# Substitutions in a minibinder against a PBDC1 homolog

The target is the protein PBDC1 homolog from Pezizomycotina.

Target sequence: MDPLESMSTGGPLPKNFDAENASNMEDMEKQFAVKVVQHMATYWAILEKVKGSSLRLTKIDDEIYEHLKEAFPEFDPAATIDEDEMKSKTGKERWRAFMMKYEKTVDDFNFGTMVRNNAKAEYEQDSTIFVPRMQFYAVEIARNRNGLNDWIYEKAQEEKNKSN

Starting binder sequence: MTKLEWSAEKIFEAYEDGNLDEEEMEEIEEELYEEAEEILEDMDLYEQLPEETIEELIEKSVSKIIELLKELNQ

Modelled complex:
């Protein structure tokens, strides 16, 4: 489901959404779109500038990564994410349990963003999944620590060298 | 569809009928700057990168999205 459509149809709302007034729904859709799109664009720009393997995404990356390995021992950061399984009743319950640990400690834990369904993809319409930020952190920390995003930096350097 | 093109289309789809007036474009640009700064703070990048590099990242992400929105708005 498109995140913007979910908000406009009265589906699940972002947890940082404090306004209960129906007159604010249009402003929330616009703010939501800007936040999600800019998060995705900014993260990509960062990966082009800094190798993911050298990057931390939070002050508690170690805790998040250890928690991911414990909660999802089957998770393979190099594999393509099965969106249908992730969005299943069971999948949603597992990820919700994971992220709620951070409700008090990660300011943006439930903000929306996009994750690539596999580390070899760019952010494309067919390769992106809307997820909470805690899920994004878990997946991308694992990808970065396994060097799976470093190609983005290398590609950007190659393009820079060609322009010289 | 490229990352930047897809990003701009999602913003554009959130606004009515695809007509972004000057006031709406200014609001979007301000929000893009504010969000980029918040993202970099959340990811602790101010401690990881020089301030000049931070400014380049912010400008790059905002200006590219704004440029694409102007193209869609034609």
């Amino acid at each position: 489901m498109d995140p913007l459509e979910s908000m406009s149809t009265g589906g699940p709302l972002p947890k940082n959404f404090d306004a209960e007034n129906a007159s604010n729904m249009e402003d929330m859709e616009k703010q939501f779109a800007v936040k999600v799109v800019q998060h995705m664009a900014t993260y990509w720009a960062i990966l082009e500038k800094v190798k993911g393997s050298s990057l931390r995404l939070t002050k508690i990356d170690d805790e998040i990564y250890e928690h991911l390995k414990e909660a999802f021992p089957e998770f393979d950061p190099a594999a393509t994410i099965d969106e249908d399984e992730m969005k299943s009743k069971t999948g949603k319950e597992r990820w919700r349990a994971f992220m709620m640990k951070y409700e008090k400690t990660v300011d943006d834990f439930n903000f929306g963003t996009m994750v690539r369904n596999n580390a070899k993809a760019e952010y494309e319409q067919d390769s992106t999944i809307f997820v909470p930020r805690m899920q994004f952190y878990a997946v991308e920390i694992a990808r970065n620590r396994n060097g799976l995003n470093d190609w983005i930096y290398e590609k950007a350097q190659e393009e820079k060298n060609k322009s010289n | 569809m490229t990352k930047l093109e897809w990003s701009a289309e999602k913003i554009f789809e959130a606004y009515e009928d695809g007509n972004l007036d000057e006031e709406e474009m200014e609001e979007i640009e301000e929000e893009l700057y504010e969000e980029a700064e918040e993202i970099l703070e959340d990811m602790d990048l101010y401690e990881q990168l020089p301030e000049e590099t931070i400014e380049e990242l912010i400008e790059k992400s905002v200006s590219k999205i704004i440029e694409l929105l102007k193209e869609l708005n034609q």

All structures and binding changes described here are computed predictions for each variant, not measurements.

## Design 1: I39->Y and E47->W

The starting binder is the first parent, meaning the best design so far. Its I39, in helix 2, rests against target Q38, H39 and T42, and its loop residue E47 forms a salt bridge with target R56. Substituting I39->Y and E47->W has a strongly negative predicted effect.

The tyrosine trades target Q38 for Y43, the tryptophan finds no lasting partner, and binder M43 loses target F136. Crowding or the missing salt bridge could be responsible. The parent is kept, as it is whenever a design fails to improve on it.

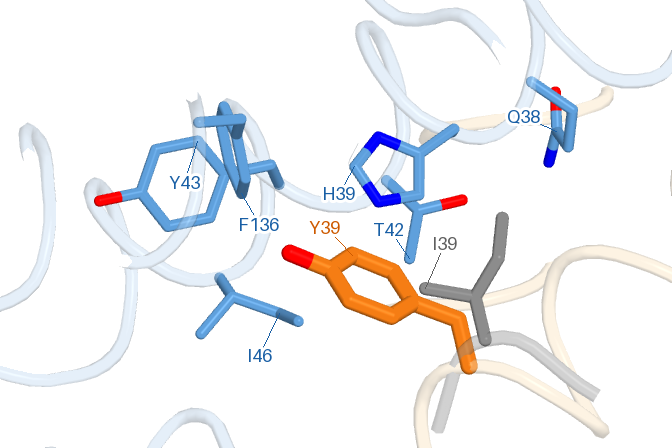
I39->Y, with the old side chain gray, the new one orange, and target residues including Q38, H39, T42 and Y43 blue. Only one of the repeated predictions is pictured each time, with dashes for its possible hydrogen bonds; the text counts only contacts that most of the models share.

## Design 2: M43->A and E47->D

M43->A trims a side chain nestled among target H39, Y43, L57 and F136, while E47->D shortens the partner of target R56. Predicted binding is reduced.

The alanine reaches only target L57, and the aspartate makes no salt bridge. Both a vacated hydrophobic pocket and a broken charge pair may contribute.

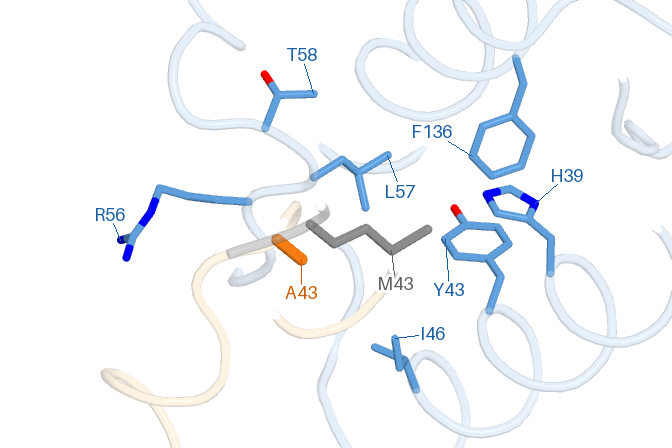
M43->A among target H39, Y43, L57 and F136.

## Design 3: K3->E and A36->G

Binder K3, in helix 1, touches target W44 and Y123 and shares a backbone hydrogen bond with the latter. Binder A36 lies against target Q38. With K3->E and A36->G, predicted binding is essentially unchanged.

The glutamate leaves target Y123 and hydrogen-bonds to W44, near the like-charged E48, while the glycine only grazes the surface. Gains elsewhere, including a salt bridge from binder D42 to target R133, may offset the losses.

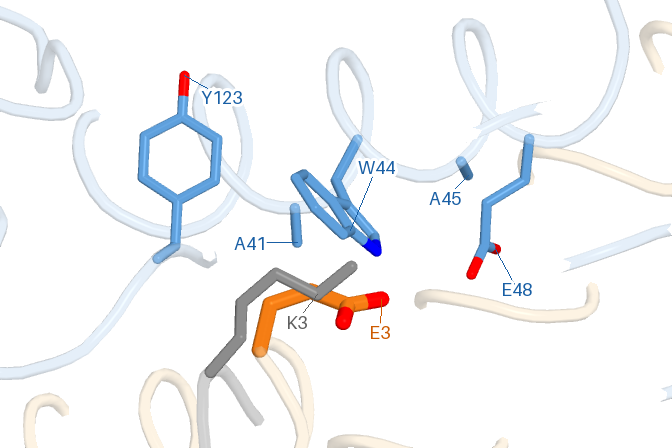
K3->E near target W44, E48 and Y123.

## Design 4: L45->M

L45->M alters a residue in the loop after binder helix 2, where leucine touches target I46. The substitution is favored by the calculation.

Methionine keeps target I46 and also reaches L55. Its longer, flexible side chain probably covers more of this hydrophobic patch. L45->M is carried forward in the new parent.

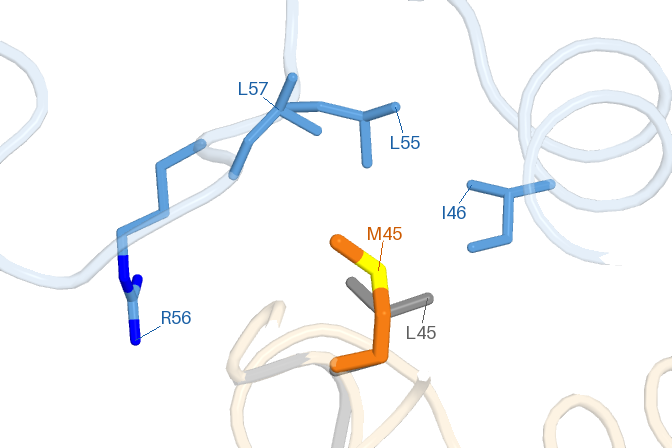
L45->M beside target I46 and L55.

## Design 5: E35->A and L57->H

Binder E35, in helix 2, forms salt bridges with target K35 and R133. Binder L57, in helix 3, sits against target A45, I46 and K49. Together, E35->A and L57->H sharply reduce predicted binding.

Alanine touches target K35 and Q38 but cannot pair with a charge, and histidine retains only target K49. The cost may come from lost electrostatic attraction, lost nonpolar packing or both.

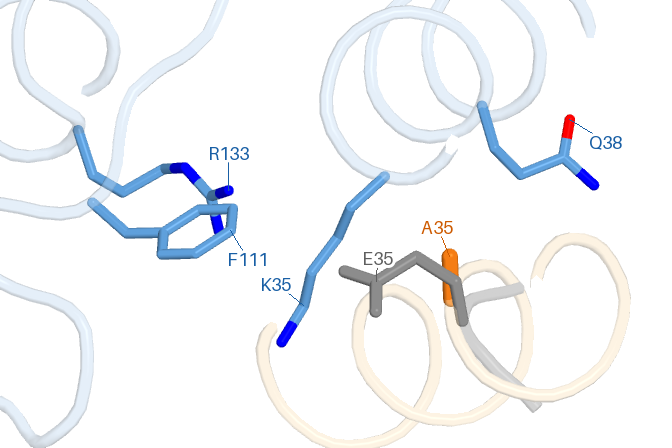
E35->A with target K35, Q38 and R133.

## Design 6: Q48->Y

Binder loop residue Q48 lies along target R56 and hydrogen-bonds to its backbone. The predicted effect of Q48->Y is negative.

Tyrosine makes no consistent contact, and binder I39 and M43 lose target Q38 and H39, respectively. The glutamine amide likely pins the loop with a geometry that a rigid ring cannot reproduce.

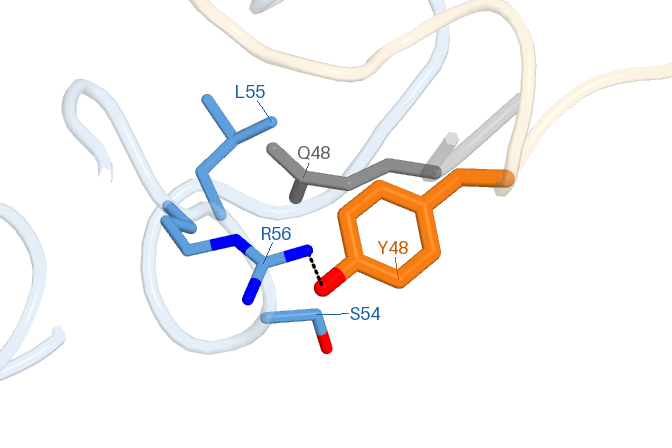
Q48->Y near target S54, L55 and R56.

## Design 7: I39->Q and L57->Y

I39->Q replaces the binder isoleucine facing target Q38, H39 and T42, and L57->Y replaces the leucine facing target A45, I46 and K49. The calculation strongly disfavors the pair.

The binder shifts on the target. Glutamine hydrogen-bonds to the backbone of target H39 but loses Q38, and tyrosine loses target I46. These sites may prefer aliphatic side chains, although the two effects cannot be separated.

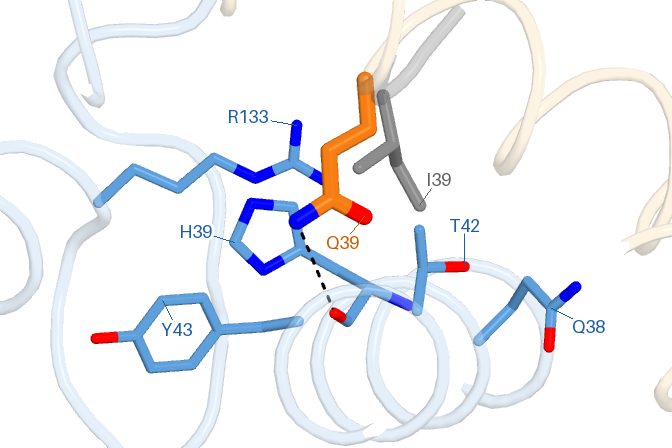
I39->Q against target Q38, H39 and T42.

## Design 8: M43->A

M43->A now comes alone, removing the methionine from the pocket of target H39, Y43, L57 and F136. Predicted binding is greatly reduced.

Again alanine touches only target L57. With no other contacts changing, the likely cause is the space left beside the target's aromatic rings, against which methionine packs well.

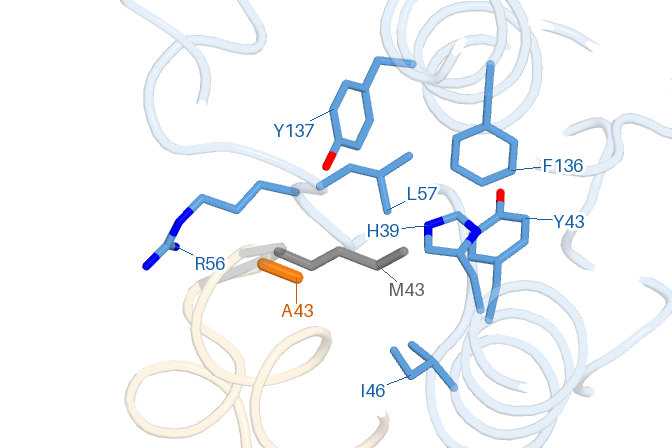
M43->A with target H39, Y43, L57 and F136 around it.

## Design 9: M43->F

M43->F offers the same pocket a ring in place of methionine. The predicted effect is about neutral.

Phenylalanine keeps the methionine's partners and adds target I46 and Y137. The pocket seems to accept either large hydrophobic residue, with little to gain from further contact. The parent retains M43.

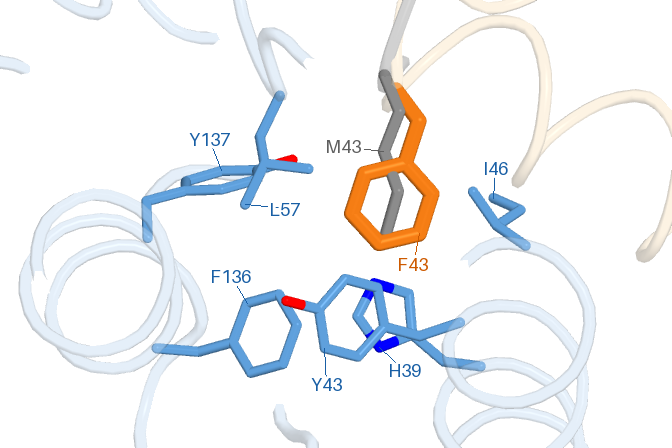
M43->F among target H39, Y43, I46, F136 and Y137.

## Design 10: K10->I and L40->N

Binder K10 only brushes target D2, whereas binder L40, in helix 2, rests on target T42 and I46. The combination of K10->I and L40->N is strongly disfavored by the calculation.

The binder can no longer be placed reliably, so its new contacts are unknown. A polar amide at a largely nonpolar site is a plausible cause, but K10->I may also matter.

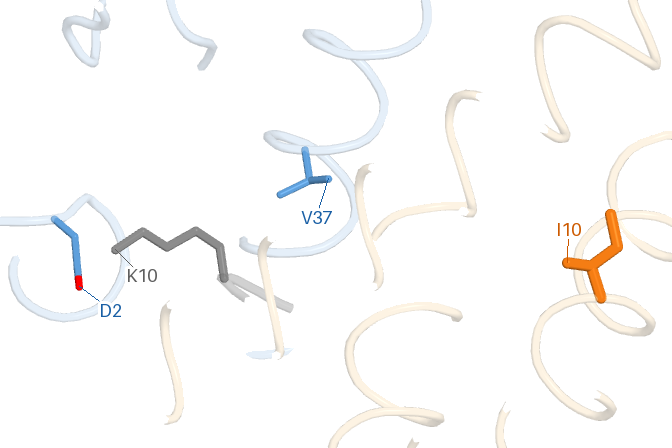
K10->I near target D2 and V37, with the variant laid onto the parent's pose.

## Design 11: K10->R and L40->F

K10->R and L40->F change the same binder positions, one near target D2 and the other on target T42 and I46. Predicted binding stays about level with the parent's.

Phenylalanine preserves the leucine's contacts, suggesting room for a larger hydrophobic residue. Arginine reaches target V37, but binder E56 loses its salt bridge with target K49, so gains and losses may cancel.

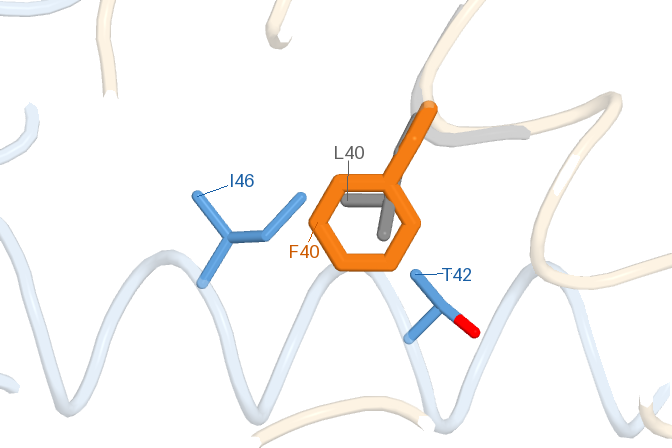
L40->F against target T42 and I46.

## Design 12: S61->V

Binder S61, in helix 3, hydrogen-bonds to target Q38. The calculation neither favors nor disfavors S61->V.

Valine gives up that bond and leans on target A41, while salt bridges from binder E47 and E56 lapse. The new nonpolar contact may compensate, and the serine's hydrogen bond appears dispensable.

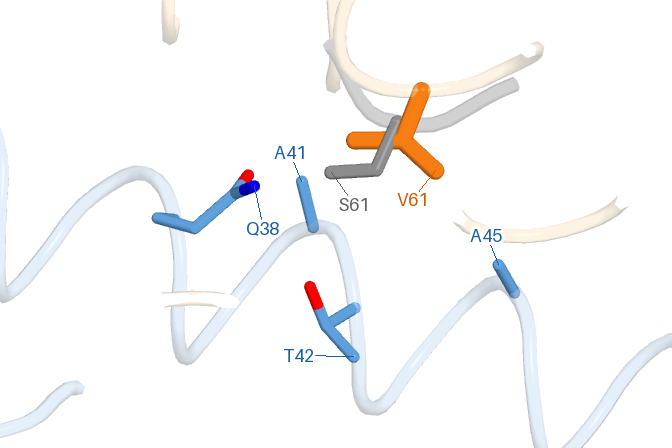
S61->V near target Q38, A41 and T42.

## Design 13: K3->R

In the parent, K3 meets target Y123 through packing and a backbone hydrogen bond. K3->R leaves predicted binding much the same.

Arginine keeps these interactions, extends to target M40 and E124, and hydrogen-bonds to target T128 and the Q125 backbone. The contacts do not explain the lack of benefit, though design 3 also suggests a tolerant position.

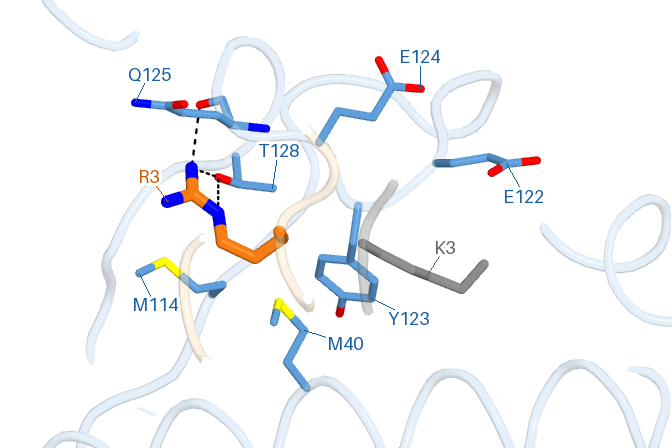
K3->R with target M40, Y123, E124, Q125 and T128.

## Design 14: L40->K

L40->K puts a charge where the binder's leucine meets target T42 and I46. The predicted effect is large and negative.

Lysine does not settle against the target, and contacts drop away in all three binder helices. Together with the asparagine and phenylalanine designs, this suggests that binder position 40 needs a hydrophobic side chain. Burying a charge without a partner is generally costly.

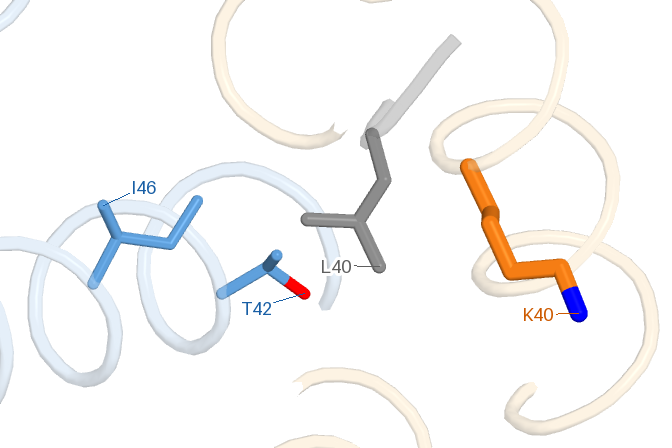
L40->K beside target T42 and I46.

## Design 15: L4->F

L4->F enlarges a residue in binder helix 1 that has no regular contact with the target. Predicted binding is improved.

The binder repositions, with phenylalanine against target V34 and K35. Binder K64 gains target A41, while binder K3 releases target Y123. The benefit may come from the ring's broad nonpolar surface or from the new pose as a whole. L4->F joins L45->M in the parent.

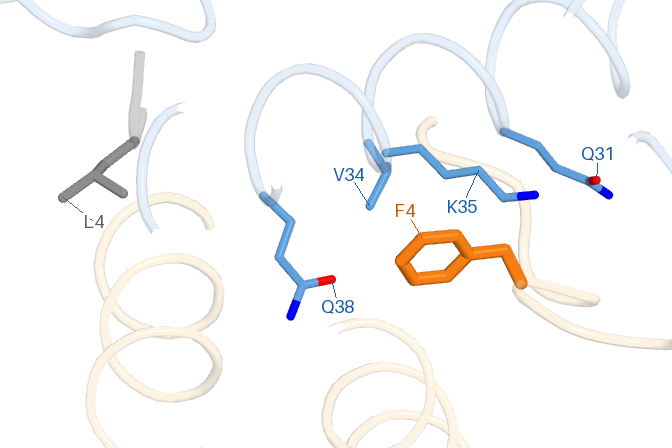
L4->F near target V34 and K35, with the old binder laid onto the new pose.

## Design 16: E16->T and E31->M

Neither E16, in a binder loop, nor E31, in helix 2, consistently touches the target in the parent. The predicted effect of E16->T with E31->M is positive.

Methionine lies against target Q31 and V34, while threonine remains unengaged. The pose moves again, letting binder M1 form a backbone hydrogen bond with target Q125 and binder K3 reach target M40 and M114. Added hydrophobic contact is a plausible reason, but neither substitution is tested alone. Both are carried forward.

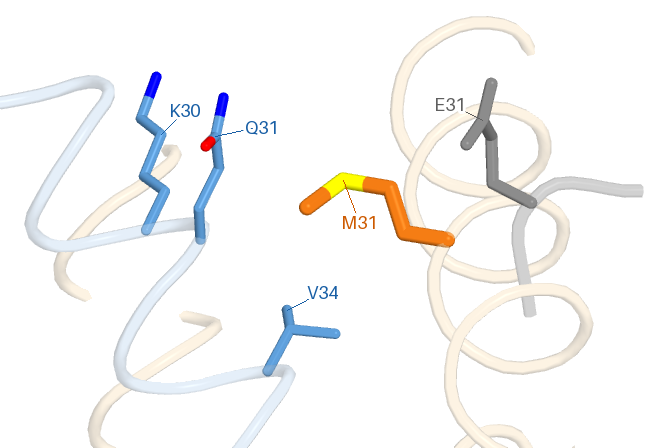
E31->M with target K30, Q31 and V34.

## Design 17: M43->F and K60->R

The parent's M43 now touches target H39, Y43 and F136, and its K60 forms a salt bridge with target E48. Combining M43->F with K60->R is disfavored by the calculation.

Phenylalanine adds target I46, L57 and Y137, and arginine keeps the salt bridge while adding target A45. However, binder E35 loses its pairing with target R133, which may outweigh these gains. M43->F is neutral in design 9, but the parent and pose have since changed, so K60->R cannot be singled out.

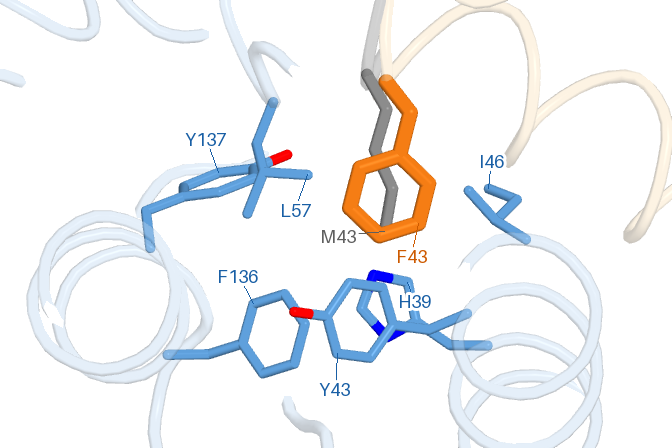
M43->F surrounded by target H39, Y43, I46, L57, F136 and Y137.

## Design 18: S7->V

S7->V places a branched side chain in binder helix 1, where serine sits against target V37. This reduces predicted binding.

Valine keeps target V37 and adds M40, but binder K3 moves from target M40 and M114 to W44 and E122, and binder M1 loses its bond to target Q125. The extra bulk probably disturbs the fit of the binder's N-terminus.

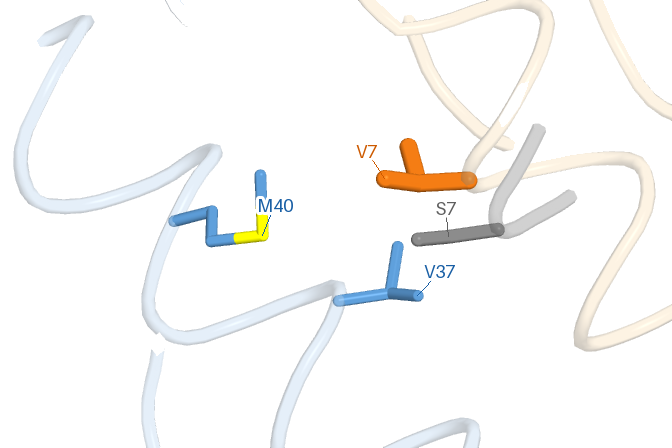
S7->V against target V37 and M40.

## Design 19: E35->H and D42->P

In binder helix 2, E35 pairs with target K35 and R133, and D42 pairs with target R133 while lying near the like-charged D108. With E35->H and D42->P, the predicted effect is strongly negative.

Histidine touches target V34, K35 and Q38 without forming salt bridges, and proline only skims the surface. Lost charge pairing is a likely cause, and proline, which lacks a backbone NH, may also distort the helix.

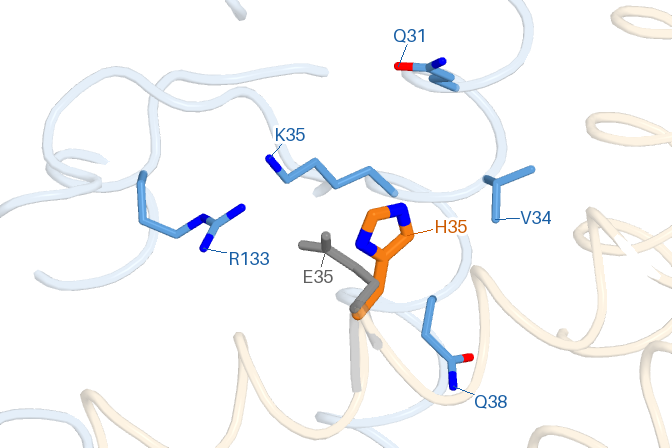
E35->H near target V34, K35, Q38 and R133.

## What the target wants from a binder

The best binder is design 16, which carries L4->F, E16->T, E31->M and L45->M. Its predicted binding is greatly improved over the start, and its interface is modelled with confidence.

Final binder sequence: MTKFEWSAEKIFEAYTDGNLDEEEMEEIEEMLYEEAEEILEDMDMYEQLPEETIEELIEKSVSKIIELLKELNQ

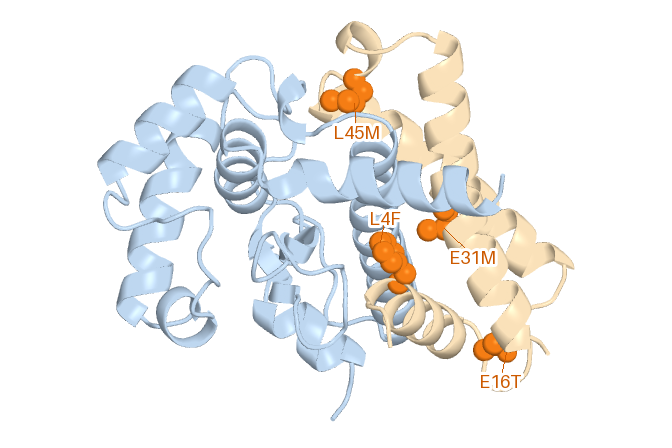
The final complex, with the target pale blue, the binder pale orange and side chains that differ from the start as orange spheres.

The predictions favor a hydrophobic center built on binder helix 2 and the following loop. Position 40 suits leucine, or apparently phenylalanine, against target T42 and I46. Position 43 needs a large nonpolar residue beside target H39, Y43 and F136, with phenylalanine offering no advantage over methionine. At position 45, methionine is favored and reaches target L55. Aliphatic residues at binder positions 39 and 57 also appear preferred, though only paired substitutions support this.

Around that center, the predictions favor binder Q48 for its hydrogen bond to the target R56 backbone and, less certainly, acidic residues at binder positions 35 and 42 facing target K35 and R133. They also favor binder F4, which in the final pose lies against target M40, A41, W44 and Y123, and possibly binder M31 beside target V34.

The calculations argue against a polar or charged residue at binder position 40, alanine at 43, tyrosine at 48, valine at 7 and probably proline at 42. Added contacts alone are a poor guide, since a larger side chain can touch more of the target while predicted binding stays level or falls.